# Reading a minibinder's interface with a bacterial oxidoreductase

The surface this binder covers runs along an exposed strand of the target, with a helix on one side and a cluster of tyrosine, methionine and histidine side chains on the other. The target is a bacterial NADP-dependent oxidoreductase domain-containing protein, possibly just one domain of it, and the binder is an 85-residue miniprotein. Every structure and binding verdict here comes from computation, not measurement.

Target sequence: MRAVLFKNGRRVCPIGQGTYLMGRRRSEEVRALRRGVELGMEVIDTAEMYGTEDLVGEAVRGCRERAFLVSKVLPENADYAGTKRACEGSLRRLGTDYIDLYLLHWKGSFPISETVRAMAELKREERSMWRKISAALMWS

Starting binder: MSKIAKFIQEQANLIKERKGDSGHVFQIIRPLRPGDLAKILRLTPDGKIYVVEVPAFLQDAAAKKPDSEWKPLSDEELEALVEAA

Predicted structure:
């Protein structure tokens, strides 16, 4: 199976795991995510909107470095200060100090430049740490 | 079947046996950029695996796709998707 490269140089399996409607069978869902990571499906796709970040955090506890975590800020929260607050909230719910790929969920009414500025600052702060928040906006 | 394809099929079988909802979907991220089209695999209580295309990382967009856009996968098609990924 071919690995996929991201801009931060991380090579990952192109088959990932989604969590959109998880939560009803939490224990089974946590075990399934962990099994998927063990089998090489390293990408776990969550978002502040999905309500599954805490579940994902539980799944990767003890093996955070094996996972490639994707999360997303809601456009209604995505001005400069809002994006920073949303990222901090996502980090807290995930129980980790970094997110591998952080996205604007879709384009809202705030200028994209405010979101990009916040994400650039979050990425710069990451440079003093071992892992980085990669900011990538959804482009059509 | 590969280990990944067997795992996906096992998850589908568990959903069928329990007749429960599942929020566990799988996505194939090719090409590599956010926003490019990805395939989302949905597991359903009928024990089948369905696929639709949405922009990458937008699994909530898949939930908005009408049933007519979801295509069922045979075991052979699932294995082929996993191998081609």
């Amino acid at each position: 199976m071919r690995a996929v490269l991201f801009k931060n140089g991380r090579r990952v399996c192109p088959i990932g795991q989604g969590t959109y409607l998880m939560g009803r069978r939490r224990s089974e869902e946590v075990r399934a995510l962990r099994r998927g990571v063990e089998l090489g499906m390293e990408v776990i796709d969550t978002a502040e909107m999905y309500g599954t970040e805490d579940l994902v955090g539980e799944a990767v506890r003890g093996c955070r470095e094996r996972a490639f975590l994707v999360s997303k800020v809601l456009p209604e929260n995505a001005d400069y200060a809002g994006t920073k607050r949303a990222c901090e909230g996502s980090l807290r719910r995930l129980g980790t100090d970094y997110i591998d790929l952080y996205l604007l969920h879709w384009k809202g009414s705030f200028p994209i430049s405010e979101t990009v500025r916040a994400m650039a600052e979050l990425k710069r702060e990451e440079r003093s740490m071992w892992r980085k928040i990669s900011a990538a906006l959804m482009w059509s | 079947m590969s280990k990944i394809a067997k795992f996906i099929q096992e998850q589908a079988n568990l959903i069928k046996e329990r007749k429960g909802d599942s929020g566990h979907v799988f996505q194939i991220i090719r090409p590599l950029r956010p926003g490019d089209l990805a395939k989302i695999l949905r597991l359903t209580p009928d024990g089948k695996i369905y696929v639709v295309e949405v922009p990458a990382f937008l699994q909530d967009a898949a939930a908005k796709k009408p049933d007519s856009e979801w295509k069922p996968l045979s075991d052979e098609e699932l294995e082929a998707l996993v191998e081609a990924a």

Each mutant is built on the working design, the best one so far, and compared with it. Replacements are always in the binder.

## The first strand and nearby loops

True or false: proline in place of Arg30, with lysine in place of Phe57, would outperform the starting design.

Result: False; it is predicted to underperform. Both sites are in loops, and Arg30 only grazes the target. Phe57 lies against the target's Asp45, Val70, Leu101 and Leu103, of which lysine retains only Leu103, while adding a hydrogen bond to the Leu104 backbone. A charge probably suits this greasy patch poorly, though the proline may also contribute.

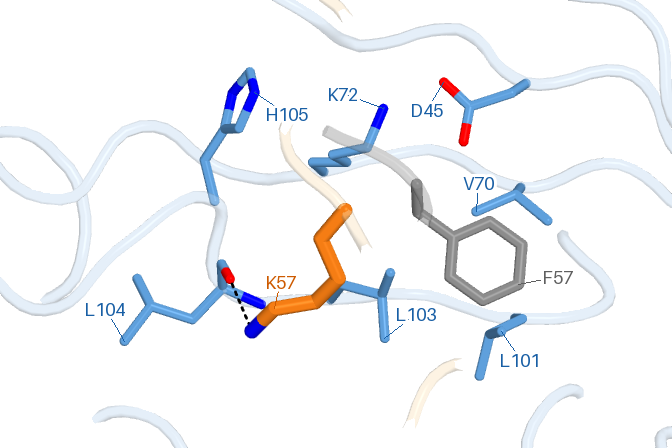
Lysine in place of Phe57 near target Val70, Leu101 and Leu103, with the old side chain gray, the new one orange and target residues blue. These views use one predicted model apiece and draw its polar contacts as dashes; the text goes by what most predictions agree on, which may be fewer bonds.

Does the mutant with leucine in place of Phe26 and serine in place of Gln59 lose affinity?

Result: Yes, predicted affinity falls. On the first strand, leucine keeps the ring's contact with target Gln17 but loses Met41. In the second helix, Gln59 hydrogen-bonds to the backbone of target Thr19 and Tyr20. Serine still bonds to Asp45 but seems too short to reach that loop.

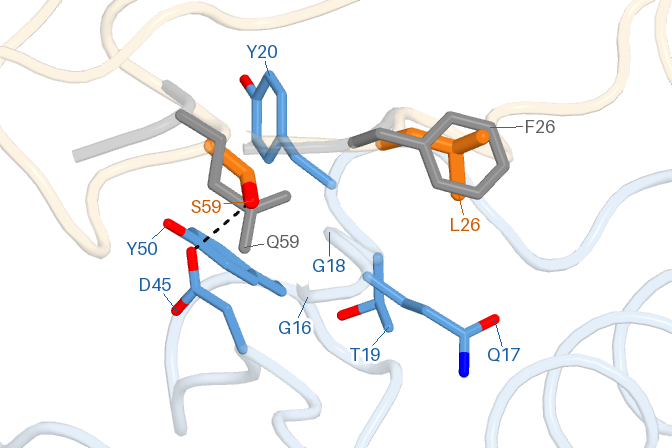
Serine in place of Gln59 and leucine in place of Phe26, with target Gln17, Thr19, Tyr20 and Asp45.

Is affinity gained or lost with asparagine in place of Val25, histidine in place of Phe26 and tyrosine in place of Phe57?

Result: Neither; modelled affinity is conserved. Tyrosine reproduces the contacts of Phe57, as a similar ring might. Loop residue 25 loses its backbone bond to target Gly18, and His26 hardly touches the target. The contacts do not explain why these losses cost so little.

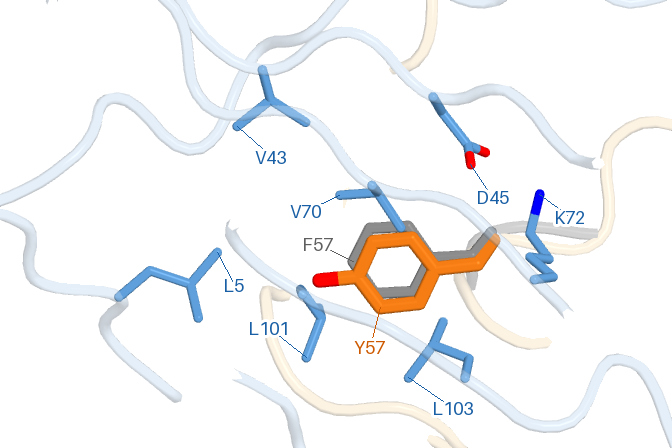
Tyrosine in place of Phe57 among target Asp45, Val70, Leu101 and Leu103.

## The chain ends and the rim

Tyrosine in place of Lys3 and arginine in place of Ala85: keep or toss?

Result: Either, since predicted binding is unaffected, so the starting design stays. In the first helix, residue 3 merely brushes target Leu39 before and after. At the chain's end, arginine gives up alanine's packing on target Ile15 for a glancing contact with Arg2. Both sites look peripheral.

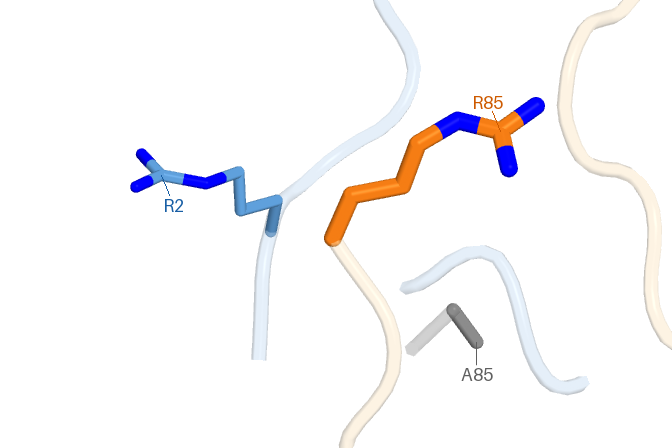
Arginine in place of Ala85 near target Arg2, with the old binder laid onto the new pose.

Does asparagine in place of Arg18, with alanine in place of Leu32, do anything to binding?

Result: Yes, it strengthens predicted binding, and this mutant becomes the working design. Arg18, in the first helix, forms a salt bridge with target Glu28 but also sits close to the positive Arg25. Neutral asparagine packs against Arg25 without that repulsion, which may be worth more than the bridge. In the loop, Ala32 loses leucine's contact with target Val4. Neither replacement is tested alone.

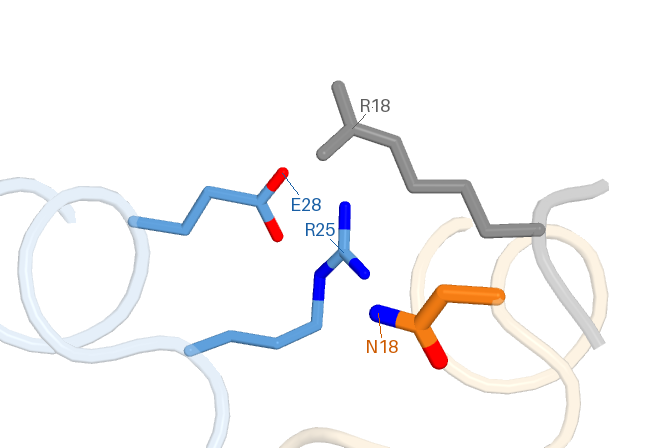
Asparagine in place of Arg18 beside target Arg25 and Glu28.

## The central strand and its flanks

True or false: arginine in place of Asn18, leucine in place of Val25 and alanine in place of Asp60 would outperform the working design.

Result: False; the mutant is expected to underperform. Arginine recovers the bridge to target Glu28, but Leu25 trades the backbone bond with Gly18 for packing on Leu21. In the second helix, Ala60 loses aspartate's hydrogen bonds to target Tyr50 and His105, keeping only a contact with Tyr20. The cost cannot be pinned on one change.

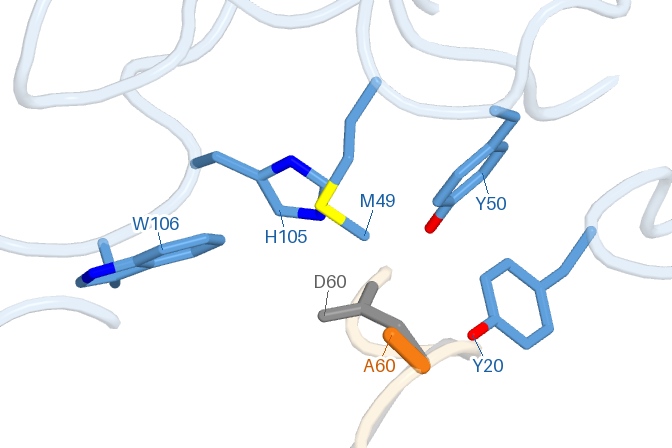
Alanine in place of Asp60, facing target Tyr20, Met49, Tyr50 and His105.

Does the mutant with lysine in place of Gln27 and histidine in place of Ile29 lose affinity?

Result: Yes, and the predicted loss is large. Both strand residues keep their backbone bonds, to target Gly16 and Pro14 respectively, and lysine even turns a hydrogen bond with Asp45 into a salt bridge. Histidine, however, loses isoleucine's packing on target Val43. Burying a charge and a polar ring along this strand may cost more than the bridge repays.

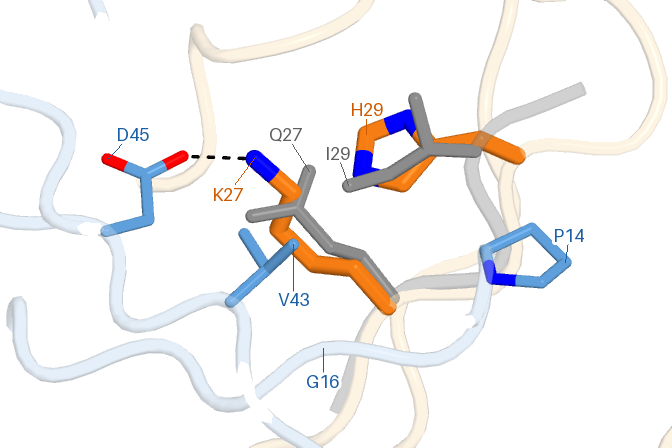
Lysine in place of Gln27 and histidine in place of Ile29, with target Pro14, Gly16, Val43 and Asp45.

Is affinity gained or lost with glutamate in place of Phe7, tyrosine in place of His24 and leucine in place of Ala32?

Result: It is lost, according to the prediction. From the first helix, Phe7 covers target Ala32, Arg35, Gly36, Leu39 and Met41. Glutamate forms a salt bridge with Arg35 but otherwise touches only Leu39, plausibly leaving nonpolar surface bare. In the loops, Tyr24 keeps histidine's contacts and adds a bond to the backbone of target Ala32, while Leu32 makes little contact.

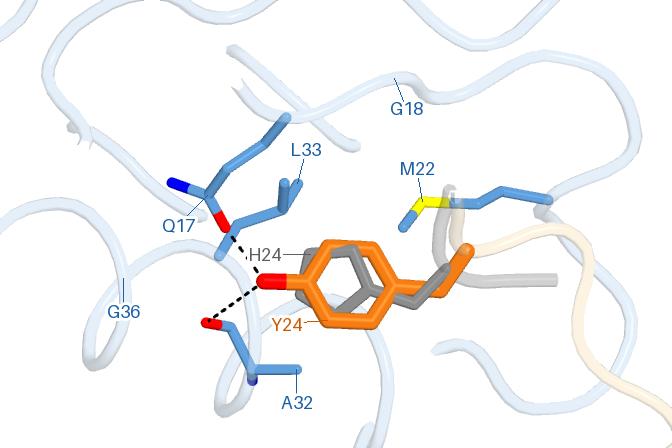
Tyrosine in place of His24 near target Gln17, Met22 and Ala32.

## The second helix and the loop before the strand

Glutamate in place of the binder's Tyr50, glutamate in place of Gln59 and alanine in place of Asp60: keep or toss?

Result: Either; computed binding is unaffected, and nothing is carried forward. Residue 50, on the third strand, makes no lasting target contact in either form. Glu59 preserves the bonds to the backbone of target Thr19 and Tyr20, though it now puts a like charge near Asp45. Ala60 again drops aspartate's hydrogen bonds, so they appear dispensable.

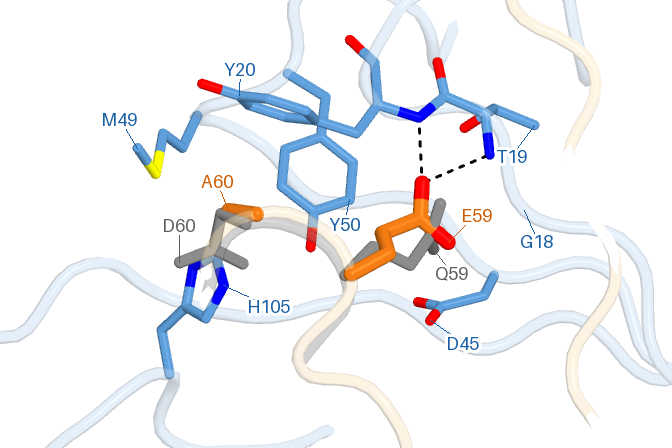
Glutamate in place of Gln59 and alanine in place of Asp60, with target Thr19, Tyr20, Asp45 and His105.

Do phenylalanine in place of Asp21, methionine in place of Phe26 and threonine in place of Arg33 do anything to binding?

Result: Yes, they weaken it in the model. Loop residue 21 gives up a salt bridge with target Arg24 to lie across Met22, Arg25, Glu28, Glu29 and Ala32. Met26 loses the packing on target Gln17 and Met41, while Thr33, in a later loop, picks up Lys132. A ring among so many charges may be a poor exchange for an ion pair.

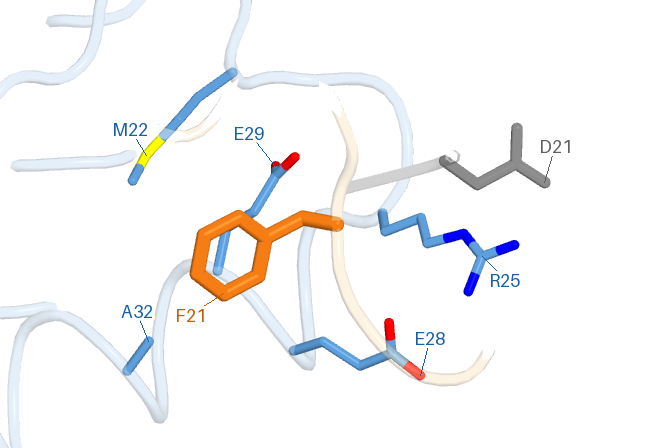
Phenylalanine in place of Asp21 near target Met22, Arg25, Glu28 and Glu29, with the old binder laid onto the new pose.

True or false: proline in place of Ser22, glutamine in place of Val25 and glutamine in place of Pro31 would outperform the working design.

Result: False; weaker binding is predicted. All three sit in loops. Pro22 loses serine's contact with target Glu29, and neighbouring Gly23 loses its bond to that residue. Gln25 keeps the Gly18 backbone bond and adds one to Tyr20, while Gln31 scarcely reaches the target. Moving prolines may upset the loops' shapes.

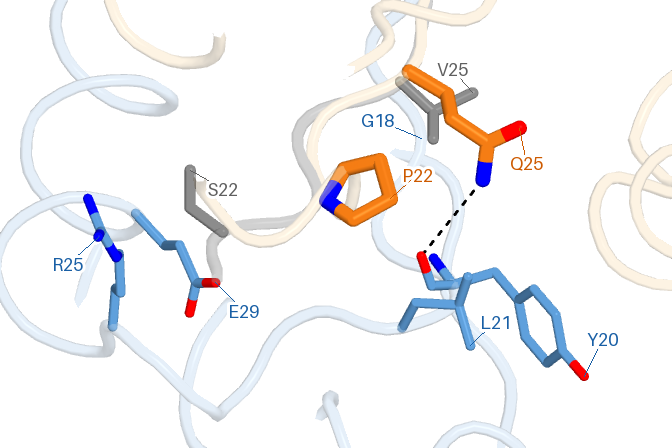
Glutamine in place of Val25 and proline in place of Ser22, with target Gly18, Tyr20 and Glu29.

Does the mutant with glutamate in place of Gln59 and lysine in place of Asp67 lose affinity?

Result: No, predicted affinity is preserved, and the working design stands. Loop residue 67 stays clear of the target. Glu59 again loses its hydrogen bond to target Asp45 but holds the Thr19 and Tyr20 backbone, suggesting that reaching this loop matters more than being neutral.

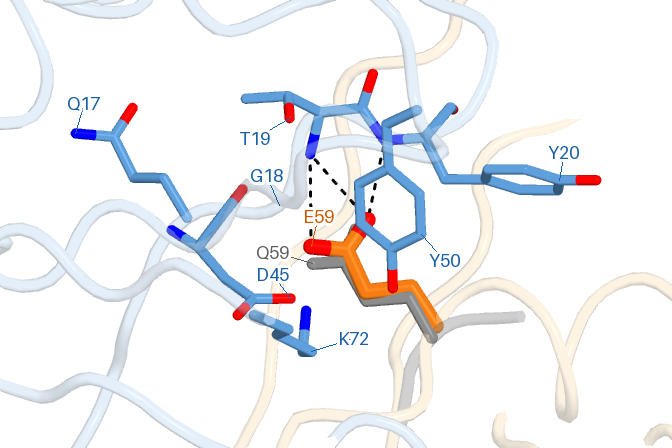
Glutamate in place of Gln59 beside target Thr19, Tyr20 and Asp45.

Is affinity gained or lost with phenylalanine in place of His24 and asparagine in place of Val25?

Result: Neither; the two designs are predicted to tie, so neither replacement is kept. Phenylalanine cannot make histidine's hydrogen bond to target Gln17, yet it still rests on Met22 and Ala32. Asn25 retains the Gly18 backbone bond and gains one to Tyr20, which may compensate.

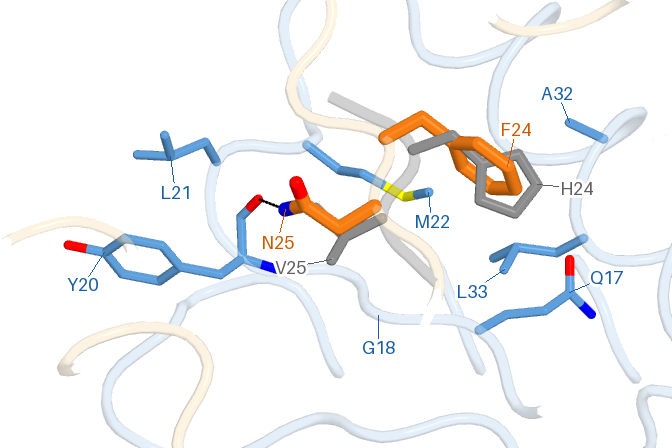
Phenylalanine in place of His24 and asparagine in place of Val25, with target Gln17, Gly18, Tyr20 and Met22.

## Across the strand and the tyrosine cluster

Phenylalanine in place of Gln27, aspartate in place of Leu58 and alanine in place of Asp60: keep or toss?

Result: Keep; predicted binding improves, making this the working design. Residue 27 leaves target Gly16 and Asp45 to pack on Gln17 and Met41, where Phe26 used to sit. Phe26 in turn takes over the Gly18 backbone bond from Val25 and reaches Tyr20, so the strand appears to slide by one residue. In the loop before the second helix, Asp58 replaces a barely engaged leucine and hydrogen-bonds to target His105, formerly a partner of Asp60. Ala60 rests on Tyr20 and Met49. The credit belongs to the combination.

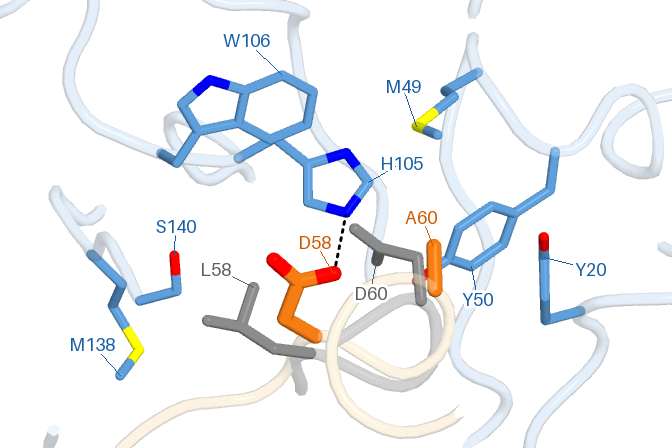
Alanine in place of Asp60 and aspartate in place of Leu58, with target Tyr20, Met49, Tyr50 and His105.

Do asparagine in place of Pro31, asparagine in place of Asp58 and phenylalanine in place of Ala85 do anything to binding?

Result: Yes, they are predicted to weaken it. Asn31 loses proline's packing on target Met1 and Ala3, Asn58 swaps the His105 bond for contact with Met138, and Phe85 moves from Ile15 to Arg2 and Pro14. The pose shifts and Val25 reclaims Gly18, so the new strand alignment seems to be undone.

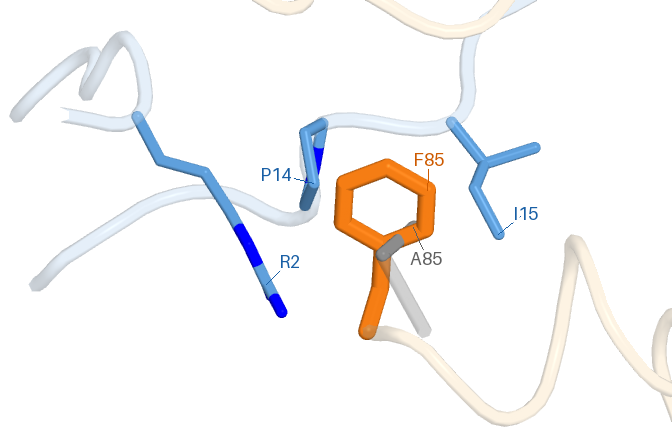
Phenylalanine in place of Ala85 near target Arg2, Pro14 and Ile15.

True or false: isoleucine in place of Val25, leucine in place of Phe27 and lysine in place of Arg33 would outperform the working design.

Result: False; it falls short in the prediction. Residues 25 and 33 only skim the target before and after. Leu27 keeps target Gln17 but loses Met41, which makes the missing ring the likeliest cause.

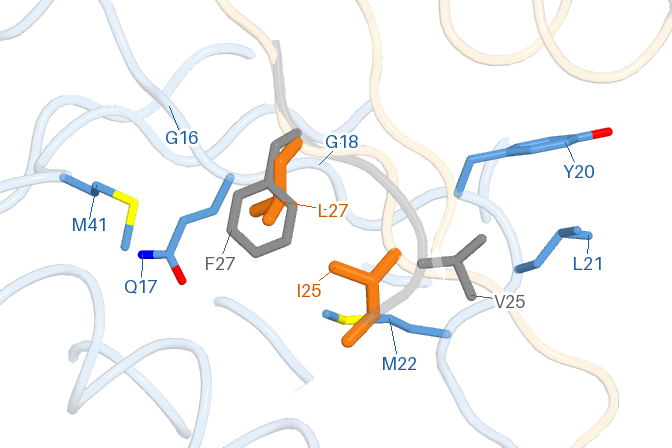
Leucine in place of Phe27 and isoleucine in place of Val25, with target Gln17, Gly18, Tyr20 and Met41.

Does the mutant with tryptophan in place of His24, leucine in place of Pro31 and tyrosine in place of Gln59 lose affinity?

Result: Yes, modelled affinity drops. The pose shifts, and Trp24 leaves target Gln17, Met22 and Ala32 for Leu21. Tyr59 loses glutamine's hydrogen bonds and packs only on Asp45. Both rings may be too bulky for their sites, and new contacts from Leu31 to target Val4, Phe6 and Pro14 do not make up the difference.

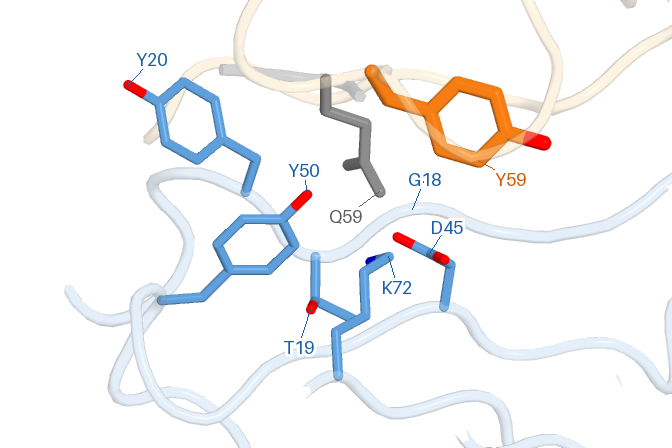
Tyrosine in place of Gln59 near target Thr19, Tyr20, Asp45 and Tyr50.

Is affinity gained or lost with valine in place of Ile4 and methionine in place of Ala60?

Result: Neither; expected affinity is conserved, and the working design is unchanged. In the first helix, the shorter valine keeps target Met41 but loses Ile15. Met60 adds target Tyr50 to alanine's contacts, while Asp58 loses its bond to His105. The gains and losses may cancel.

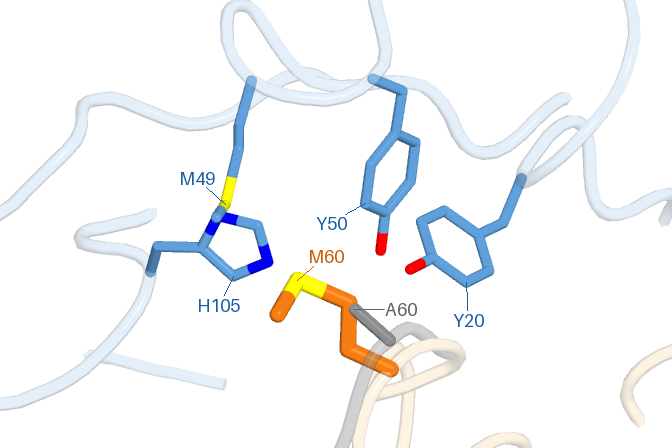
Methionine in place of Ala60 against target Tyr20, Met49 and Tyr50.

## What this surface asks of a binder

The best design overall carries asparagine in place of Arg18, phenylalanine in place of Gln27, alanine in place of Leu32, aspartate in place of Leu58 and alanine in place of Asp60. It is predicted to bind far better than the start, with a confidently modelled interface.

Final binder: MSKIAKFIQEQANLIKENKGDSGHVFFIIRPARPGDLAKILRLTPDGKIYVVEVPAFDQAAAAKKPDSEWKPLSDEELEALVEAA

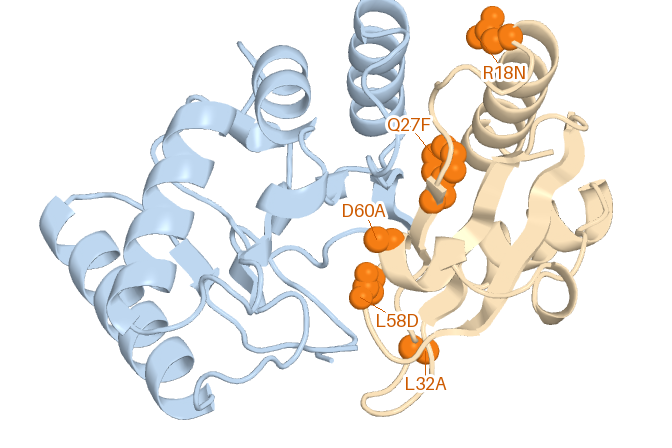
The whole final complex, with the target pale blue, the binder pale orange and side chains that differ from the start as orange spheres.

Because replacements always come in groups, lessons about single positions are inferences. The predictions favor a binder whose backbone pairs with the target's exposed strand and adjoining loop, as residues 26, 28 and 30 do with Gly18, Gly16 and Pro14. They favor phenylalanines at binder positions 7 and 27 to cover target Met41 and its neighbours, with another at 26 against Tyr20 and Leu21.

At binder position 59, they favor glutamine or glutamate, long and slim enough to bond to the backbone of target Thr19 and Tyr20. Aspartate at 58 can serve target His105, leaving 60 free to be alanine or methionine. At the rim, they favor neutral asparagine at 18 beside target Arg25, aspartate at 21 for Arg24, and a modest ring at 24.

The mutants predicted to fare worse suggest what to avoid: charges in place of the rings at binder positions 7 and 57, lysine at 27 together with histidine at 29, oversized side chains at 24 and 59, and the loss of Pro31. On this surface, a new salt bridge appears to be a poor trade for nonpolar packing.